The nanobody in this example covers a patch of the bacterial protein LicR_1 built mostly from helices and loops, with a small contribution from a strand. The surface mixes aliphatic and aromatic side chains with charged ones.

Target sequence: MLDKYFDASHFRIVEGEIDQQTLFKTLCDQLHEEGFVDAAFLDSVIEREAIVSTLLGDGIALPHALGLLAKKTVVYTVLAPQGIAWGDETAHVIFLLAISKSEYEEAMTIYDIFVTFLRETRHDAPLRMSEFYAI

Starting nanobody sequence: QLQLVETGGGLVKPGGSLRLSCVVSGFILVAYGMAWVRQAPGKELEWVSSINQMDGATYYEDSVKGRFTISTDNAKNTLYLQMSSLKPEDTAVYYCARAAGYDPSGEYSHWGQGTQVTVSS

In silico complex, binder last:
């Protein structure tokens, strides 16, 4: 039901230490190689996060680019059971959003529902997300 | 249930400051363009300020530039309007409004109940 922009090839569990910029580079380089975004996307994500943190509380972050820079829409999900430093806070579930202009309204509706559901369940998000992706 | 609830209005003297808050529920604040819109007694609705959540860009009506600051706290699902150097002309009911998507231009699909700001000696 919520799987149009979510798939197993865009899902990672990060078990060790990784910083935010290394995470962004890893995810954005893959999306660039796959044709979802161009090379400017990484720097745009970094710049956007520096303006106002995309951390929602409850350890969930929604990094994204300035504007609608993706050629095709995908959500890259990262579970970090040990956490990734996010300013003075910590992120445990990260949804990197690559959103195209043509798919914007649909993509925003789907992810709004999905993230609201995760926040309401109050269960261990990493375990629940692994089960969701059948991983 | 989608809700927007403004607070922080009140009576203030010219030159004073107020901070308005809009707590949202039923949607993720960072996903949507947001705006403050005001209505003075007997006047039409007037756009005051807006924020594009995808790029963090902020926009202001000319008469409030340099005096008002729009901001968000995504962890608290709260939109703010910091108002300083207030003038009697700022007297109005202030509404928090949500756009249909990330772009705060165009029509607003959801509105709060409003909070009264009165600037008087």
């Amino acid at each position: 039901m919520l799987d149009k922009y979510f798939d197993a090839s865009h899902f990672r569990i990060v078990e060790g230490e990784i910083d935010q910029q290394t995470l962004f580079k890893t995810l954005c380089d893959q999306l660039h190689e796959e044709g979802f975004v161009d090379a400017a996307f990484l720097d745009s994500v970094i710049e956007r996060e520096a303006i106002v943190s995309t951390l929602l509380g409850d350890g969930i972050a929604l990094p994204h680019a300035l504007g609608l820079l993706a050629k095709k829409t995908v959500v890259y999900t990262v579970l970090a059971p040990q956490g990734i430093a996010w300013g003075d806070e910590t992120a445990h579930v990260i949804f990197l959003l690559a959103i195209s202009k043509s798919e914007y309204e649909e993509a925003m509706t789907i992810y709004d529902i999905f993230v609201t559901f995760l926040r309401e369940t109050r269960h261990d998000a990493p375990l629940r997300m692994s089960e969701f992706y059948a991983i | 249930q989608l809700q927007l609830v403004e607070t922080g209005g009140g009576l203030v003297k010219p030159g004073g400051s107020l901070r308005l808050s809009c707590v949202v529920s039923g949607f993720i604040l960072v996903a949507y363009g947001m705006a403050w819109v005001r209505q003075a007694p007997g006047k039409e609705l007037e756009w005051v300020s807006s924020i594009n959540q995808m790029d963090g860009a902020t926009y202001y009506e000319d008469s409030v530039k340099g005096r008002f600051t729009i901001s968000t706290d995504n962890a608290k699902n709260t939109l703010y309007l910091q108002m300083s150097s207030l003038k009697p002309e700022d007297t109005a009911v202030y509404y928090c409004a949500r756009a249909a998507g990330y772009d705060p231009s165009g029509e607003y699909s959801h509105w709060g109940q409003g909070t009264q700001v009165t600037v008087s000696s």

All the structures and binding effects described here are computed rather than measured. Each mutant is made from, and compared with, the best design so far, called the parent.

The first mutant combines A31L and G33I in the binder's CDR1. The starting design has no reliably modelled pose, so the old residues have no assignable contacts. The mutant is likely a better binder and becomes the parent. L31 rests against target L62, M108 and D112, and its backbone hydrogen-bonds to Y104, while I33 makes no consistent contact. Leucine plausibly supplies a hydrophobic anchor, although the two mutations cannot be credited separately.

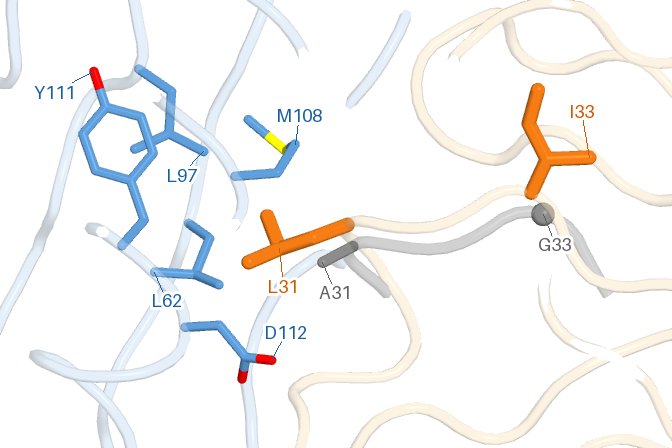
A31L and G33I with target L62, M108, Y111 and D112, showing old side chains in gray, new ones in orange and target residues in blue. Only one of the repeated predictions is pictured each time, with dashes for its possible hydrogen bonds; a bond that most other predictions lack is treated as absent in the text.

Y32F removes the hydroxyl from a CDR1 tyrosine that lies against target D112 and hydrogen-bonds to it. This mutant should bind about as well as the parent, which is retained. F32 loses the hydrogen bond but keeps the packing, suggesting that the hydroxyl adds little. A bond formed at an interface often only repays the bonds to water that it replaces.

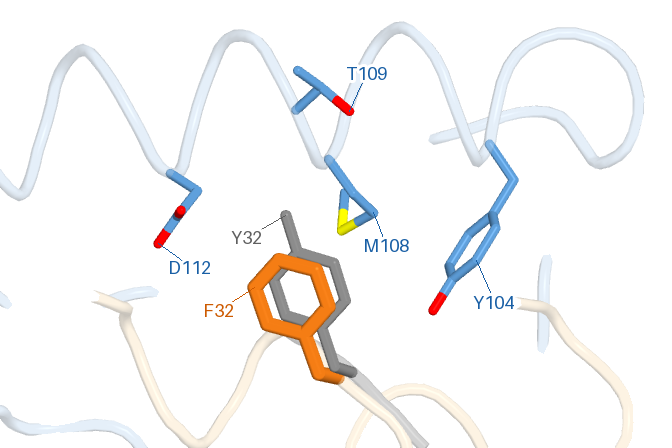
Y32F with target Y104, M108, T109 and D112.

I28L alters a CDR1 residue that contacts target L56, D112 and V115 and makes a backbone hydrogen bond to D112. Predicted binding holds, and the parent is unchanged. L28 reproduces all these interactions, so the site appears indifferent to where the aliphatic side chain branches.

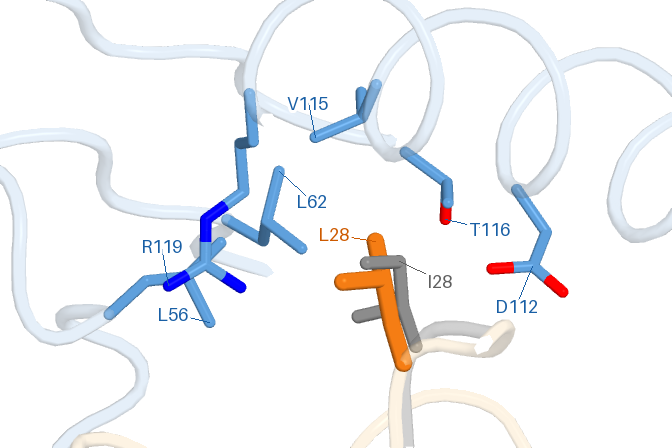
I28L with target L56, L62, D112 and V115.

Here Q53D in CDR2 and Y102F in CDR3 are examined together. In the parent, the Q53 backbone hydrogen-bonds to target R48 and H64, and Y102 lies against L68 and Y104. Computed binding is diminished, and neither mutation is kept. The mutant has no dependable pose to inspect. The new negative charge, the missing hydroxyl or both could be responsible.

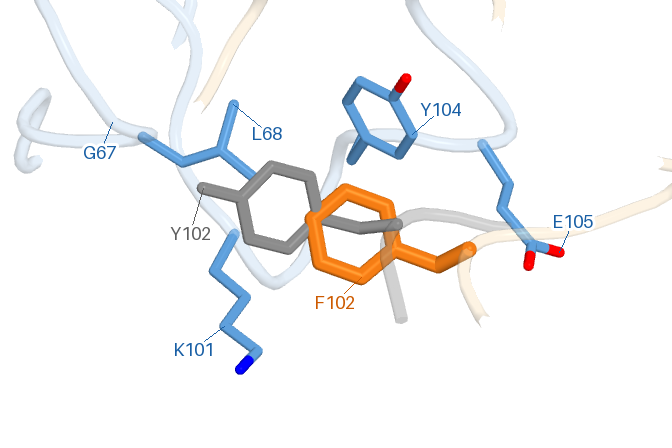
Y102F with target G67, L68, K101, Y104 and E105.

G56R puts a long, charged side chain on a CDR2 glycine that only grazes target I51 and L66. The predicted effect is strongly unfavorable, and the mutation is dropped. The nanobody can no longer be placed on the target with confidence. Arginine may be too large for the space, and its charge would probably lie near that of target R48.

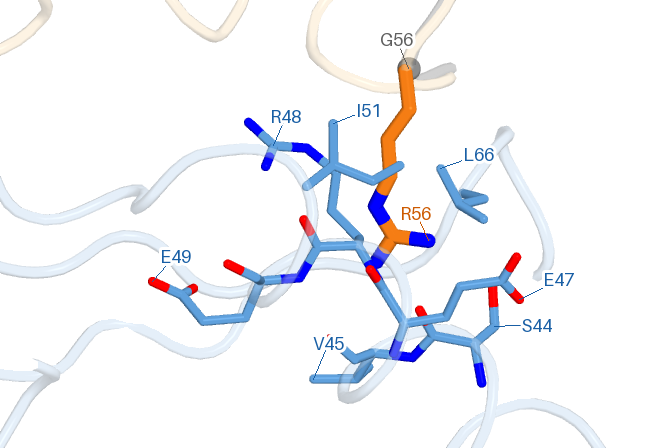
G56R laid onto the parent's pose, with target E47, R48, E49, I51 and L66.

G101D introduces an acid into CDR3, where the glycine lightly brushes target Y104 and E105. The mutant is likely on par with the parent and is not carried forward. D101 makes only marginal contact with E105. Its carboxylate may stay largely in water, which would explain why a nearby like charge is tolerated.

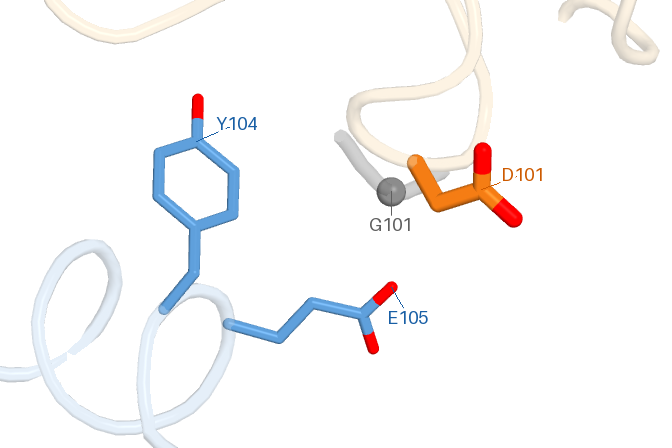
G101D with target Y104 and E105.

R98Y replaces a CDR3 arginine that has only slight contact with target D112. The mutant should bind far less avidly than the parent, so R98 stays. No reliable pose emerges, and the old contact is too slight to explain the loss. Arginine may offer longer-range attraction to the acidic target residue, or support the shape of the binder's loops.

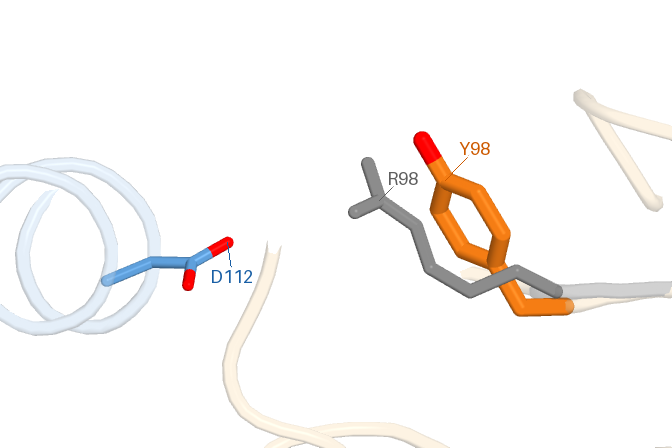
R98Y laid onto the parent's pose, with target D112.

G56V returns to the CDR2 glycine at the edge of target I51 and L66. Predicted binding improves greatly, and this mutant becomes the parent. V56 packs against target R48, I51 and V52. The backbone of binder M54 also gains hydrogen bonds to R48 and H64, while binder N74 loses one to the backbone of target S53. Compact, uncharged valine seems to fill a space that glycine leaves empty and arginine does not suit.

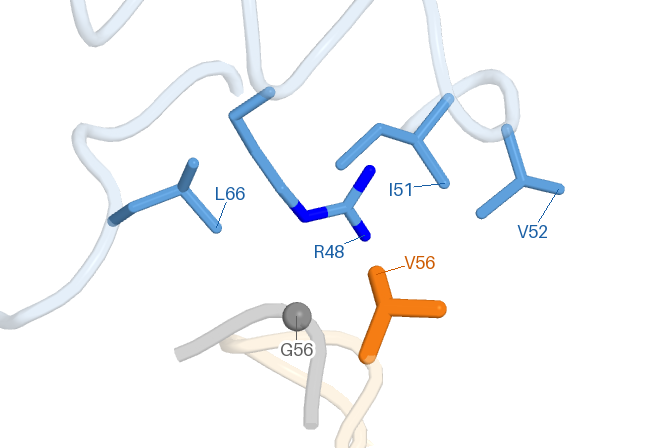
G56V with target R48, I51, V52 and L66.

The next mutant pairs D55H in CDR2 with G101I in CDR3. D55 hydrogen-bonds to the backbone of target G67, and G101 skims Y104 and E105. Modelled binding is sharply diminished, and the parent stands. H55 keeps the bond to G67 and adds packing against L66, while I101 scarcely reaches Y104. Elsewhere, binder L31 loses its contact with D112, and M54 loses its backbone bonds to R48 and H64. The pair may shift the wider interface, though neither mutation can be blamed alone.

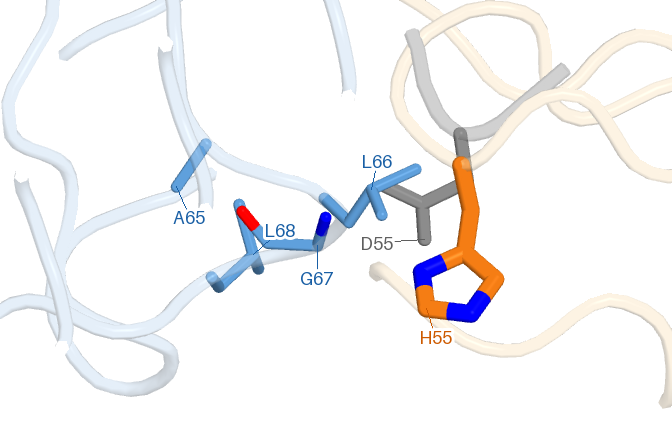
D55H with target A65, L66, G67 and L68.

I28P changes the CDR1 isoleucine that, in the current parent, touches target D112 and V115 and hydrogen-bonds to D112 through its backbone. The computed effect is unfavorable, and I28 is retained. P28 contacts L62 and V115, but the hydrogen bond is gone. Binder L31 trades its D112 contact for L62, and binder R98 gains a salt bridge to D112. Unlike isoleucine and leucine, proline has no backbone NH to donate, a loss that the new contacts apparently do not offset.

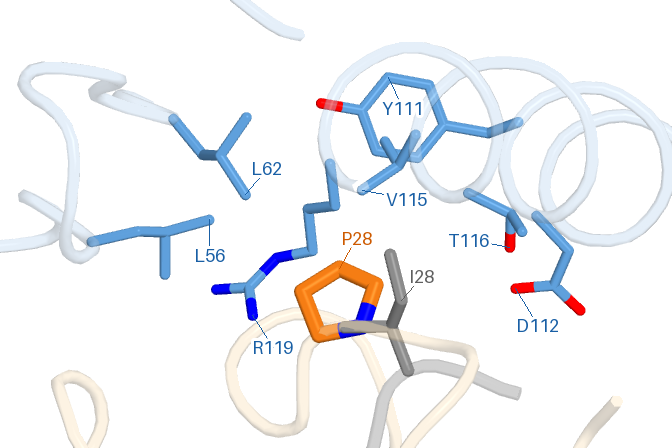
I28P with target L56, L62, D112 and V115.

I28L is now combined with A100G in CDR3. I28 has its contacts with target D112 and V115, while A100 only just reaches E105. The double mutant is likely on par with the parent, and neither mutation is adopted. L28 keeps the backbone bond to D112 and the packing against V115, though it no longer packs against D112, and G100 remains peripheral. This fits the idea that the backbone bond matters more than the exact side chain at position 28.

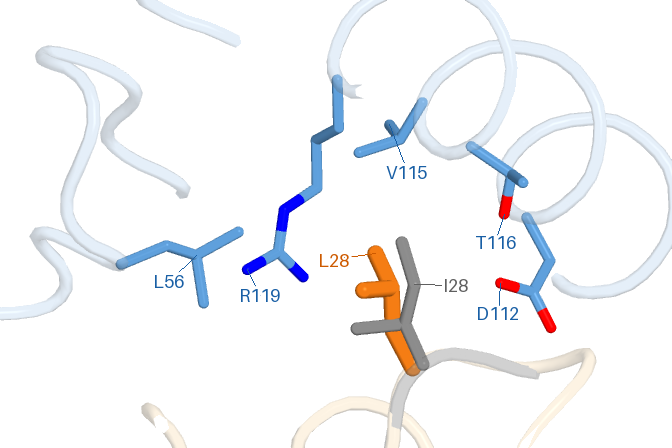
I28L with target L56, D112, V115, T116 and R119.

I33F in CDR1 and G101M in CDR3 enlarge two residues that lightly touch target Y104, with G101 also brushing E105. The mutant should bind less avidly than the parent and is set aside. F33 and M101 still make only glancing contact with Y104, so the added bulk brings no new packing. The contacts do not explain the decline or show which mutation causes it.

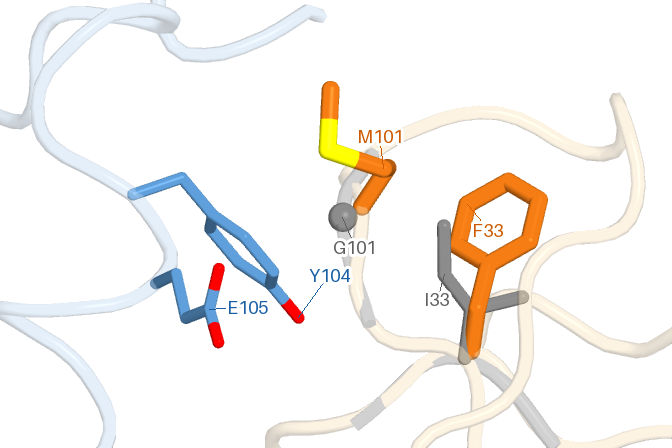
G101M and I33F with target Y104 and E105.

M54Q alters a CDR2 residue that leans on target H64 and makes backbone hydrogen bonds to R48 and H64. Predicted binding improves, making this mutant the parent. Q54 preserves those interactions and adds a side-chain hydrogen bond to H64, although binder V56 loses contact with target V52. Glutamine has about the reach of methionine, and its amide probably makes it a better partner for the polar histidine ring.

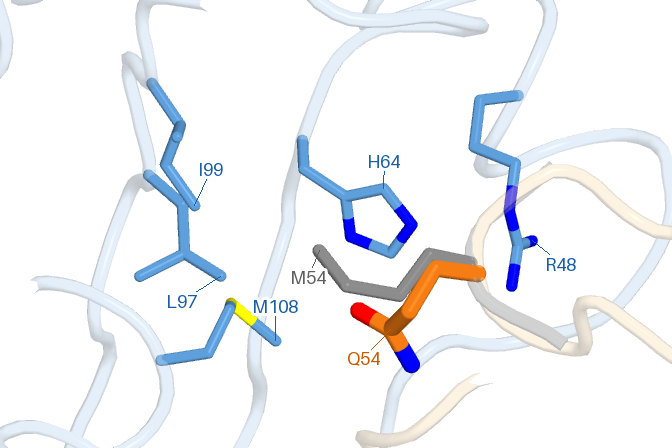
M54Q with target R48, H64, L97, I99 and M108.

Here L31N is examined, at a CDR1 position where leucine now nestles against target M108, Y111 and D112. Expected binding is greatly diminished, and L31 stays. The mutant has no well-defined pose. Asparagine is similar to leucine in shape but polar, which suggests that this part of the target needs hydrophobic contact.

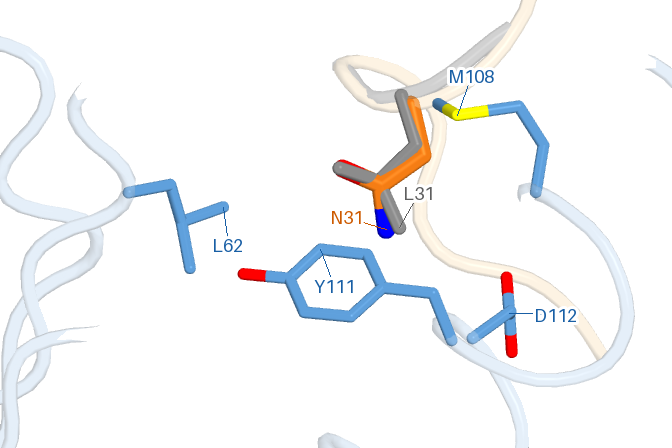
L31N laid onto the parent's pose, with target L62, M108, Y111 and D112.

Y102W enlarges the CDR3 aromatic residue that sits against target L68 and Y104. The predicted effect is unfavorable, so the parent is kept. W102 retains both contacts and adds target K101, and binder V56 regains target V52. These contacts do not account for the decline, though the larger ring may fit less comfortably.

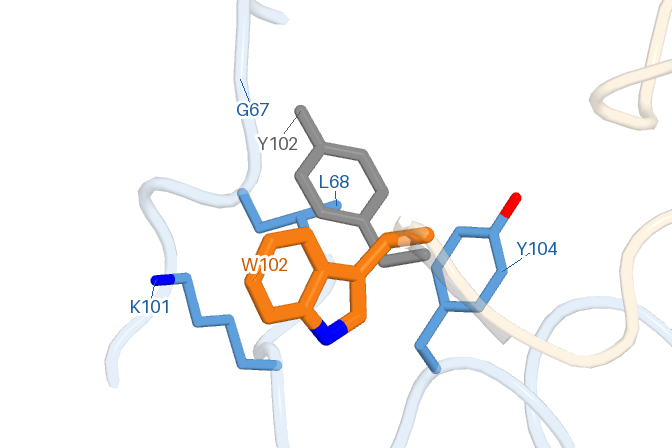
Y102W with target G67, L68, K101 and Y104.

The best design of the series carries A31L, G33I, M54Q and G56V. It is predicted to bind far better than the starting nanobody, and its interface is modelled with confidence.

Final nanobody sequence: QLQLVETGGGLVKPGGSLRLSCVVSGFILVLYIMAWVRQAPGKELEWVSSINQQDVATYYEDSVKGRFTISTDNAKNTLYLQMSSLKPEDTAVYYCARAAGYDPSGEYSHWGQGTQVTVSS

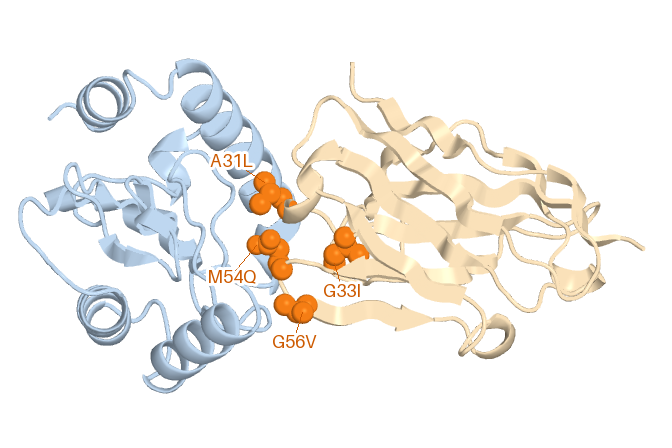
The whole final complex, with the target in pale blue, the binder in pale orange and the side chains that differ from the start as orange spheres.

The predictions favor a binder that engages this surface with all three CDRs. In CDR1, position 31 calls for a hydrophobic side chain such as leucine against target M108 and Y111. Position 28 accepts isoleucine or leucine beside target V115, with its backbone free to bond to D112, and position 32 accepts tyrosine or phenylalanine against that same aspartate.

In CDR2, the favored arrangement has glutamine at 54 bonding to target H64 and a compact nonpolar valine at 56 against R48 and I51. Between them, binder D55 bonds to the backbone of target G67. In CDR3, tyrosine is preferred to tryptophan at 102, against target L68 and Y104, and binder R98 is worth keeping despite its slight contact.

The mutations to avoid are proline at 28, asparagine at 31, arginine at 56 and tyrosine at 98. Bulky residues at 101 appear only in double mutants with poorer predicted binding, so the case against them is less certain. Throughout, the predictions reward suitable size, matched polarity and intact backbone hydrogen bonds more consistently than extra contacts.